# Reading the interface between a minibinder and a YciI protein

The target is a bacterial YciI family protein: MIVVSLSYKVPLDVVEFHSPAHMEWVNDGYAKGLFVASGRKSPRTGGILLSTATLEEVQAAVERDPFNVNGVAAFDIEEFVPTRVAEGYEALLPVTE

The starting design is a 63-residue minibinder: SEEFEREIEKYPDYMERLYRRYLEENAGSDDEEALEEFIETIMYLLEDMLNAIERYIEEELAQ

Structure prediction before any mutation:
């Protein structure tokens, strides 16, 4: 499972300028089944996206994020293997045979 | 191209809105920090605009 943490490195007015294009990228990711959840950090310093796709797929997608292309945010991408999930969250577990 | 023109036109439109907001919030003020923050934001947007133009030119030359 992939955790993408993005952190803004420009003023919020510049972030907002790029937000429509970023949201199109986010919406495309959901349509492709790339993302399972996403949201803003609290306080509003960035965002987090969660994916069950491969690290390579997520890295390739992040390269095309308008927030990355335009230098709006710094990206931290980590993979972890879920070994335990709450009841009803089995979709987060790794796909096996 | 029409797509390029639409993308590039967003920058002056947005900067004008930021300028009007800056004037509204700082009318009659001598707040140097607010001016510096406004100028910094404009500088970021200008750099983004130049980078967008550069990417468009690179795409045209790669055809």
């Amino acid at each position: 499972m992939i955790v993408v943490s993005l952190s803004y490195k420009v003023p919020l007015d510049v972030v907002e300028f790029h937000s429509p294009a970023h949201m199109e990228w986010v919406n495309d990711g959901y349509a492709k089944g790339l993302f399972v959840a996403s949201g803003r950090k609290s306080p509003r310093t960035g965002g987090i996206l969660l994916s069950t796709a491969t690290l390579e797929e997520v890295q390739a997608a992040v390269e095309r994020d308008p927030f990355n292309v335009n230098g709006v945010a710094a990206f931290d991408i980590e993979e972890f293997v879920p070994t335990r999930v709450a009841e009803g969250y089995e979709a987060l577990l790794p796909v096996t045979e | 191209s029409e797509e390029f023109e639409r993308e590039i036109e967003k920058y002056p439109d947005y900067m004008e809105r930021l300028y009007r907001r800056y004037l509204e919030e700082n009318a009659g003020s001598d707040d140097e920090e607010a001016l510096e923050e406004f100028i910094e934001t404009i500088m970021y947007l200008l750099e983004d605009m130049l980078n967008a133009i550069e990417r468009y030119i690179e795409e045209e030359l790669a055809q």

The site centres on a target helix carrying Asp13, Val14, Phe17 and His18, flanked by the target's Val10, Pro11, Val69 and Asn70. Two binder helices face it. Every structure and binding outcome here comes from computation, with nothing measured.

Each variant is compared with its parent, the best design so far. Residues belong to the binder unless marked as the target's.

## Variant 1

Q: Leu18→Lys/Arg21→His would impair recognition of the target. True?

A: True, predicted recognition is far worse. In the parent, Leu18 lies against target Asp13 while Arg21 forms a salt bridge with it. The variant has no reliable placement. Shorter, mostly neutral histidine probably cannot keep that bridge, although lysine may share the blame.

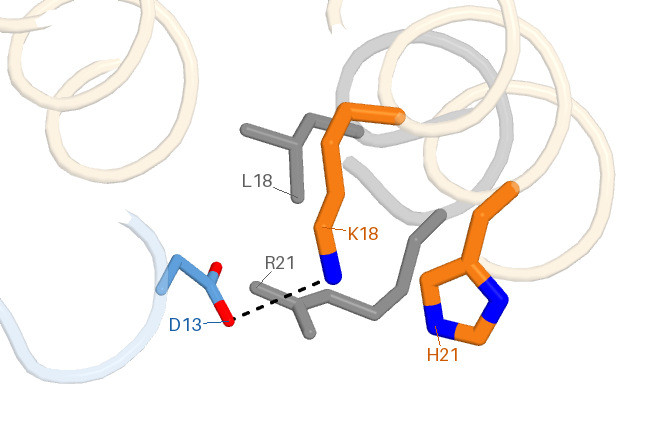
Leu18→Lys/Arg21→His beside target Asp13, with old side chains gray, new ones orange and target residues blue. These views use one predicted model apiece and draw its polar contacts as dashes; a bond that most other predictions lack is treated as absent in the text.

## Variant 2

Q: Assume Tyr11→Leu/Tyr44→Met is introduced. Is binding predicted to drop?

A: Yes, steeply. Tyr11 originally meets target Phe17, and Tyr44 covers target Val10, Pro11 and Val14. No convincing complex emerges, perhaps because neither replacement offers a broad ring to these nonpolar surfaces.

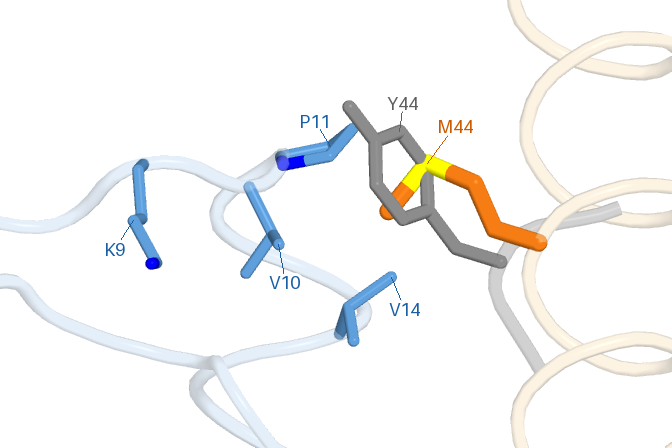
Tyr44→Met overlaid on the parent, near target Lys9, Val10, Pro11 and Val14.

## Variant 3

Q: Does Tyr11→Leu/Arg21→Tyr leave affinity intact?

A: No, predicted affinity falls sharply. The ring touching target Phe17 and the charge paired with target Asp13 go together, and the binder's position becomes uncertain. Tyrosine can donate a hydrogen bond but cannot supply arginine's charge.

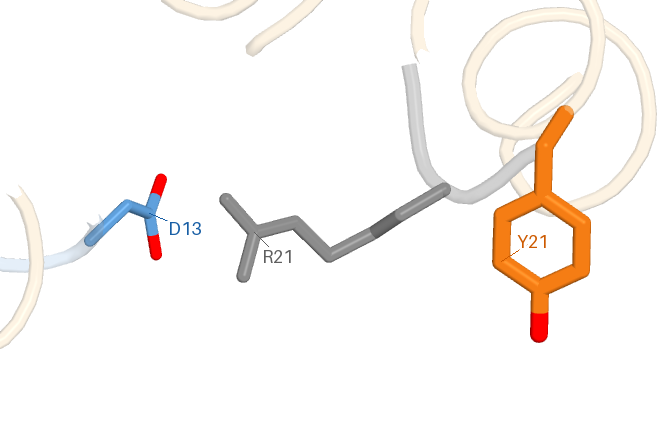
Arg21→Tyr overlaid on the parent, near target Asp13.

## Variant 4

Q: Tyr14→Trp/Asp48→Leu would impair recognition. True?

A: True, modelled recognition suffers greatly. The parent's Tyr14 touches target Asp13 and Phe17 and hydrogen-bonds to the former's backbone, while Asp48 hydrogen-bonds to target His18. Removing both the hydroxyl and the carboxylate may explain why no dependable arrangement appears.

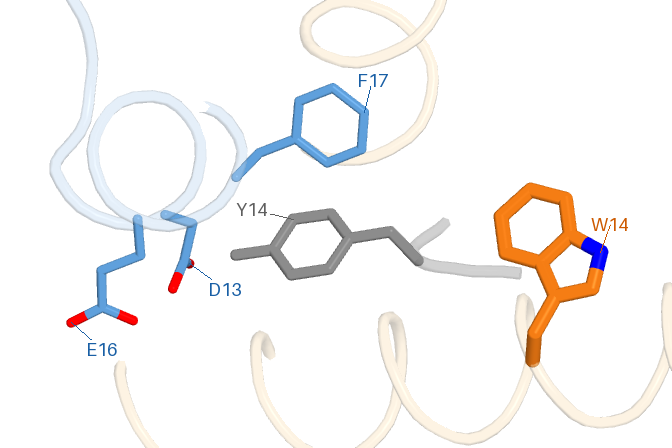
Tyr14→Trp overlaid on the parent, near target Asp13, Glu16 and Phe17.

## Variant 5

Q: Suppose Tyr11→Trp/Tyr44→Ala is introduced. Is binding predicted to drop?

A: Yes, by a wide margin, with no clear binding mode. Alanine probably cannot cover target Val10, Pro11 and Val14 as Tyr44 does, and tryptophan may fit poorly beside target Phe17.

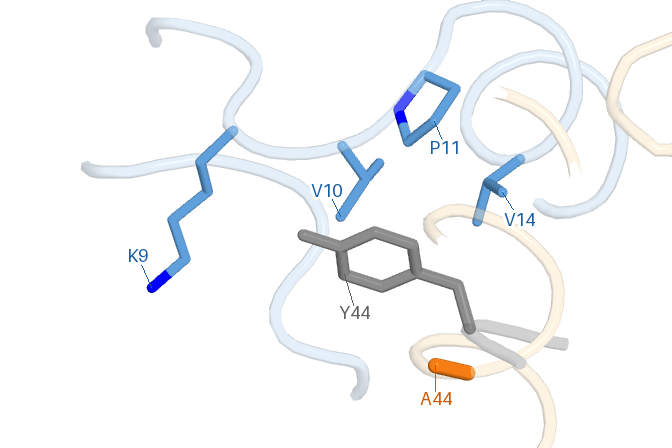
Tyr44→Ala overlaid on the parent, near target Lys9, Val10, Pro11 and Val14.

## Variant 6

Q: Does Lys10→Val/Tyr14→Arg preserve affinity?

A: No, computed affinity is much lower. Both original residues lean on target Phe17, and the variant cannot be placed with confidence. Valine has less reach than lysine, while arginine may miss the bond that Tyr14 makes to the target's backbone.

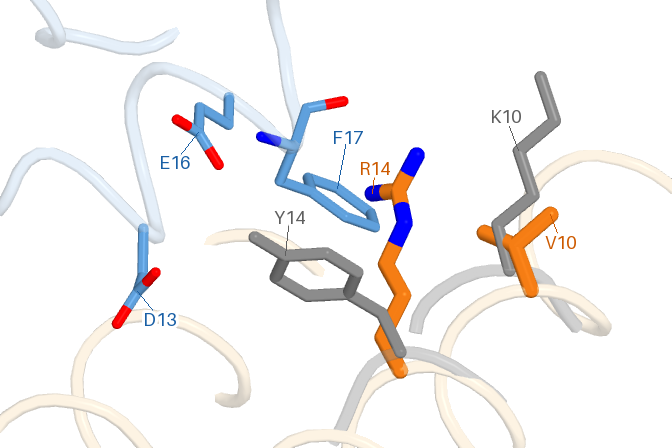
Lys10→Val/Tyr14→Arg overlaid on the parent, near target Asp13, Glu16 and Phe17.

## Variant 7

Q: Tyr11→Thr/Arg55→Tyr would weaken recognition. True?

A: True, the predicted loss is large. Arg55 originally touches target Val69 and hydrogen-bonds to target Asn70, while Tyr11 meets target Phe17. The new contacts are uncertain, and disruption at either patch could be responsible.

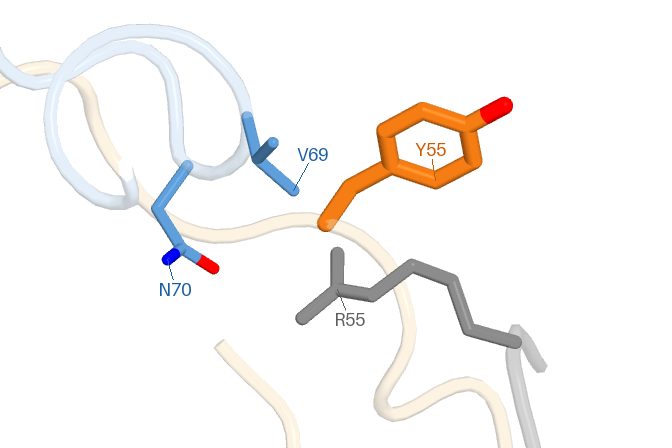
Arg55→Tyr overlaid on the parent, near target Val69 and Asn70.

## Variant 8

Q: With Tyr14→Val/Tyr44→Met, is binding predicted to drop?

A: Yes, severely, and the docking becomes unreliable. Each binder helix gives up a tyrosine, plausibly thinning the packing from target Val10 to Phe17. Valine also has no hydroxyl for the backbone of target Asp13.

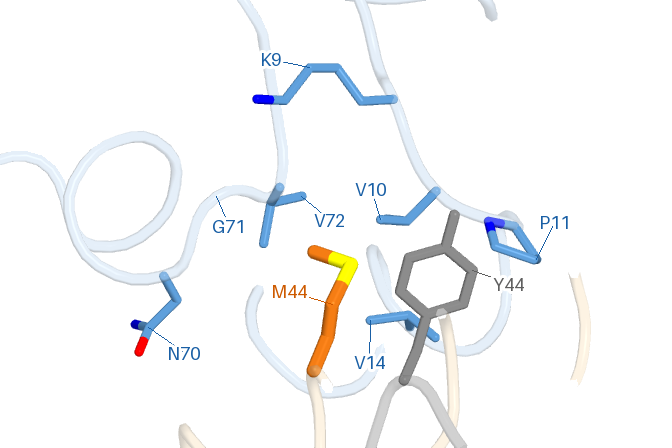
Tyr44→Met with target residues including Val10, Pro11, Val14 and Asn70.

## Variant 9

Q: Does Lys10→Arg/Arg20→Glu leave affinity unchanged?

A: No, predicted affinity increases. Arg10 keeps lysine's packing against target Phe17 and adds a hydrogen bond to that residue's backbone, a role suited to arginine's several donors. Position 20 has no lasting target contact before or after. The new bond is a plausible cause, but neither replacement is tested alone. Both carry forward into the new parent.

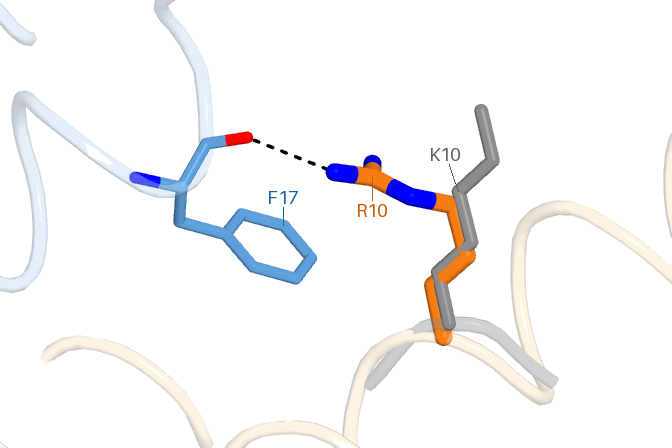
Lys10→Arg beside target Phe17.

## Variant 10

Q: Leu45→Val/Asp48→Arg would impair recognition. True?

A: True, recognition is predicted to be far poorer, with no settled placement. Valine may fall short of target Val14 and Phe17, which Leu45 reaches. Long, positive arginine may also be awkward where Asp48 bonds to target His18.

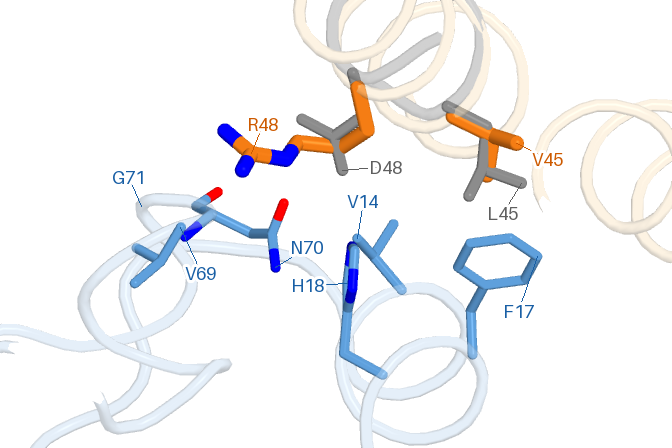
Leu45→Val/Asp48→Arg overlaid on the parent, near target Val14, Phe17, His18 and Asn70.

## Variant 11

Q: Assume Arg10→Tyr/Glu40→Leu is introduced. Is binding predicted to drop?

A: Yes, heavily. In this parent, Arg10 bonds to the backbone of target Phe17 and Glu40 rests against target Pro11. Losing that bond may matter, but the variant yields no trustworthy contacts to check.

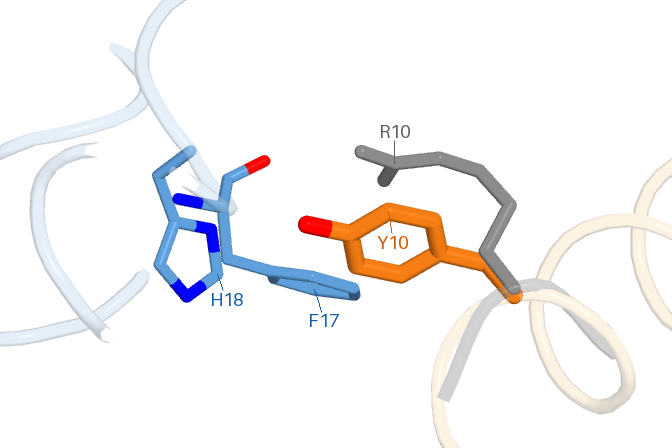
Arg10→Tyr overlaid on the parent, near target Phe17 and His18.

## Variant 12

Q: Does Tyr11→Ile/Asp48→Trp leave affinity intact?

A: No, predicted affinity drops. Ile11 still touches target Phe17. Trp48 trades the hydrogen bond to target His18 for one to target Asn70, and lies against both of them and target Phe17.

Elsewhere, Glu37 gains contact with target Pro11, Thr41 meets target Val14, and Tyr44 hydrogen-bonds to target His18. However, Tyr44 leaves target Pro11, Leu45 leaves target Val14, and Arg55 loses its bond to target Asn70. The interface seems to shift, with the gains failing to repay the losses.

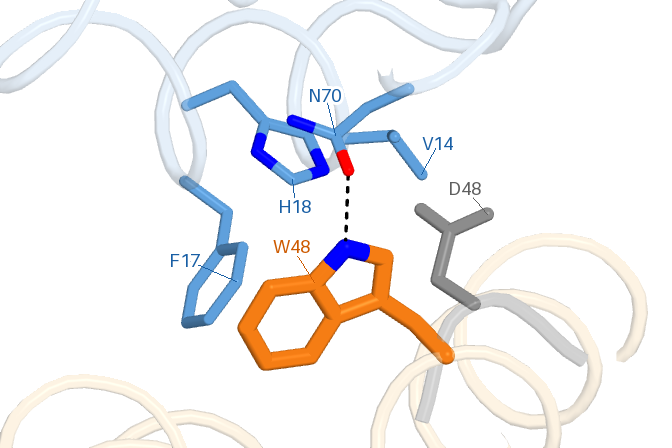
Asp48→Trp among target Val14, Phe17, His18 and Asn70.

## Variant 13

Q: Tyr14→Leu/Arg55→Thr would hurt recognition. True?

A: True, computed recognition is much worse, and the bound geometry is unclear. Leucine's side chain cannot bond to the backbone of target Asp13, and threonine is probably too short to reach target Asn70.

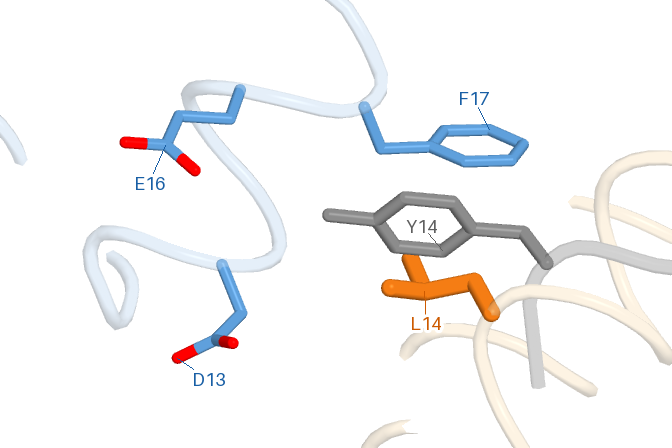
Tyr14→Leu beside target Asp13, Glu16 and Phe17.

## Variant 14

Q: Given Tyr14→Met/Arg21→Asn, is binding predicted to drop?

A: Yes, sharply. The parent holds target Asp13 by its backbone through Tyr14 and by its charge through Arg21. Removing both polar links may be why no credible complex appears.

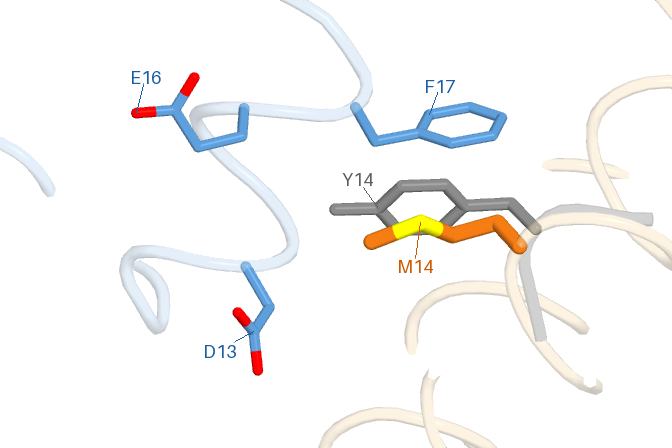
Tyr14→Met beside target Asp13, Glu16 and Phe17.

## Variant 15

Q: Does Tyr14→Glu/Leu45→Phe preserve affinity?

A: No, modelled affinity declines. Glu14 still touches target Phe17 but loses the packing and hydrogen bond at target Asp13, whose like charge may repel it. Phe45 keeps leucine's contacts with target Val14 and Phe17 and adds target Asp13, while Tyr44 loses target Val14. The added packing apparently does not compensate.

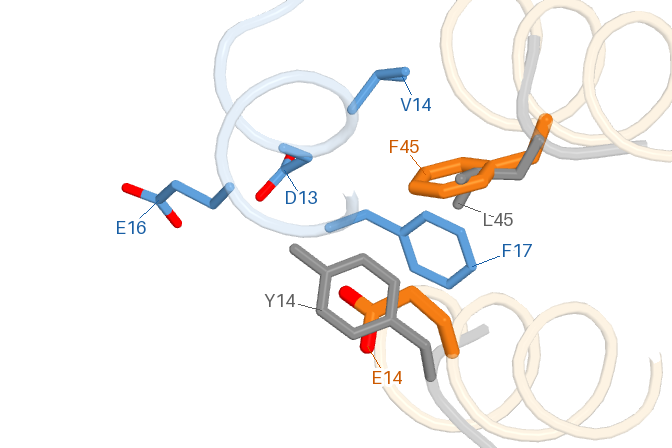
Tyr14→Glu/Leu45→Phe among target Asp13, Val14, Glu16 and Phe17.

## Variant 16

Q: Tyr11→Arg/Leu45→Phe would impair recognition. True?

A: True, the predicted damage is severe, leaving no reliable placement. Both original residues contact target Phe17. Since Phe45 allows a defined interface in variant 15, suspicion falls on exchanging Tyr11's ring for a charge, though that replacement is not isolated.

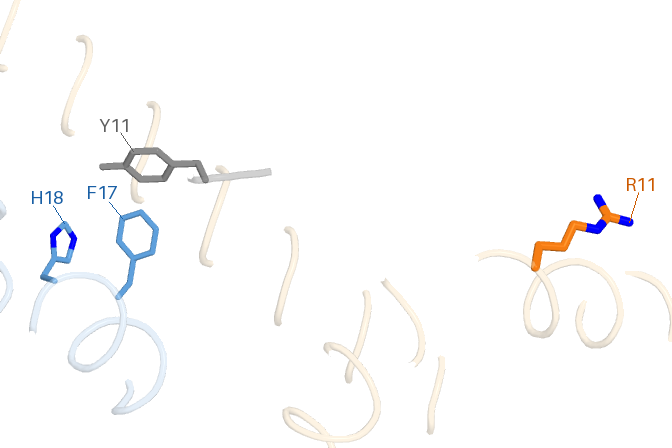
Tyr11→Arg overlaid on the parent, near target Phe17 and His18.

## Variant 17

Q: Suppose Arg10→Trp/Tyr14→Val is introduced. Is binding predicted to drop?

A: Yes, greatly. The groups that bond to the target's backbone at Phe17 and Asp13 are both removed. The variant's contacts are uncertain, but tryptophan's bulk appears to be no substitute.

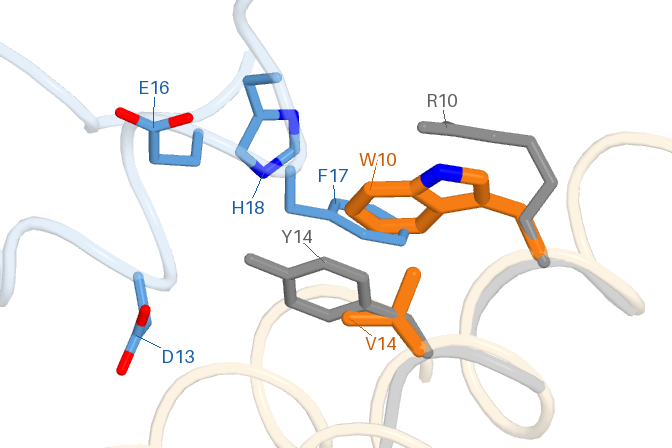
Arg10→Trp/Tyr14→Val overlaid on the parent, near target Asp13, Glu16, Phe17 and His18.

## Variant 18

Q: Does Glu9→Gln/Asp48→Ser leave affinity unchanged?

A: No, predicted affinity rises. Ser48 keeps the hydrogen bond to target His18, suggesting that this link needs no negative charge, and Arg55 regains contact with target Val69. Neither Glu9 nor Gln9 consistently touches the target. Smaller serine may let the helix settle better, but the two effects cannot be separated. Both replacements are kept.

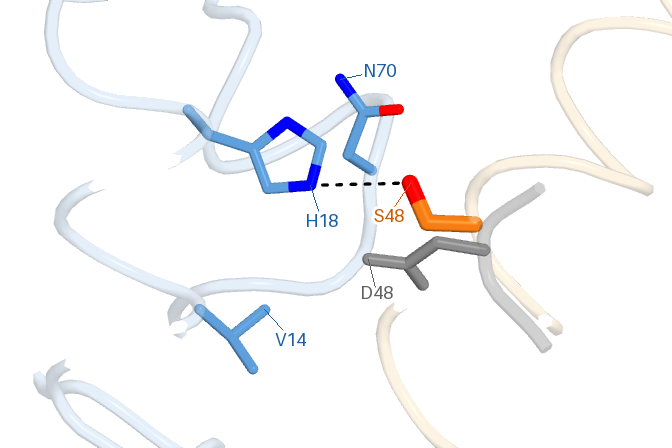
Asp48→Ser beside target Val14, His18 and Asn70.

## What this target wants

Variant 18 is the best design overall, carrying Glu9→Gln/Lys10→Arg/Arg20→Glu/Asp48→Ser. It has a confidently modelled interface and is predicted to bind far better than the start.

Its sequence is: SEEFEREIQRYPDYMERLYERYLEENAGSDDEEALEEFIETIMYLLESMLNAIERYIEEELAQ

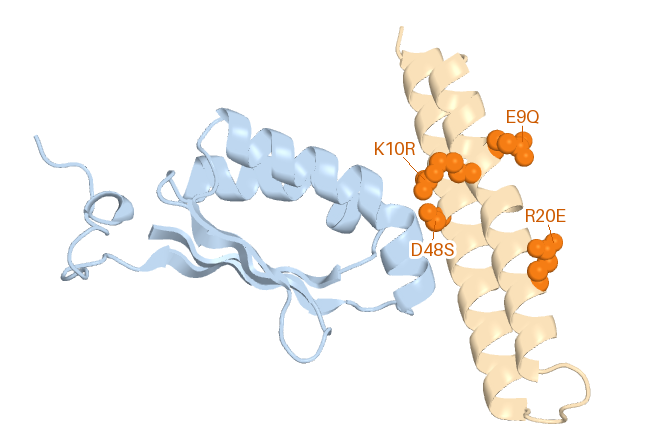
The final complex, with the target pale blue, the binder pale orange and side chains that differ from the start as orange spheres.

On the binder's first helix, the predictions favor Arg10 and Tyr14, which combine packing with hydrogen bonds to the target's backbone. They also favor aromatic Tyr11 against target Phe17, and nonpolar Leu18 with positive Arg21 at target Asp13.

On the second helix, they favor Tyr44's ring over target Val10, Pro11 and Val14, with Glu40 alongside and Leu45 spanning target Val14 and Phe17. A small hydrogen-bonding residue at position 48 suits target His18, and long Arg55 reaches target Val69 and Asn70.

The predictions discourage replacing the interface tyrosines, removing the salt bridge or putting bulk at position 48. Because every variant changes two residues, these preferences remain inferences, but both improvements preserve the existing contacts while adding to them.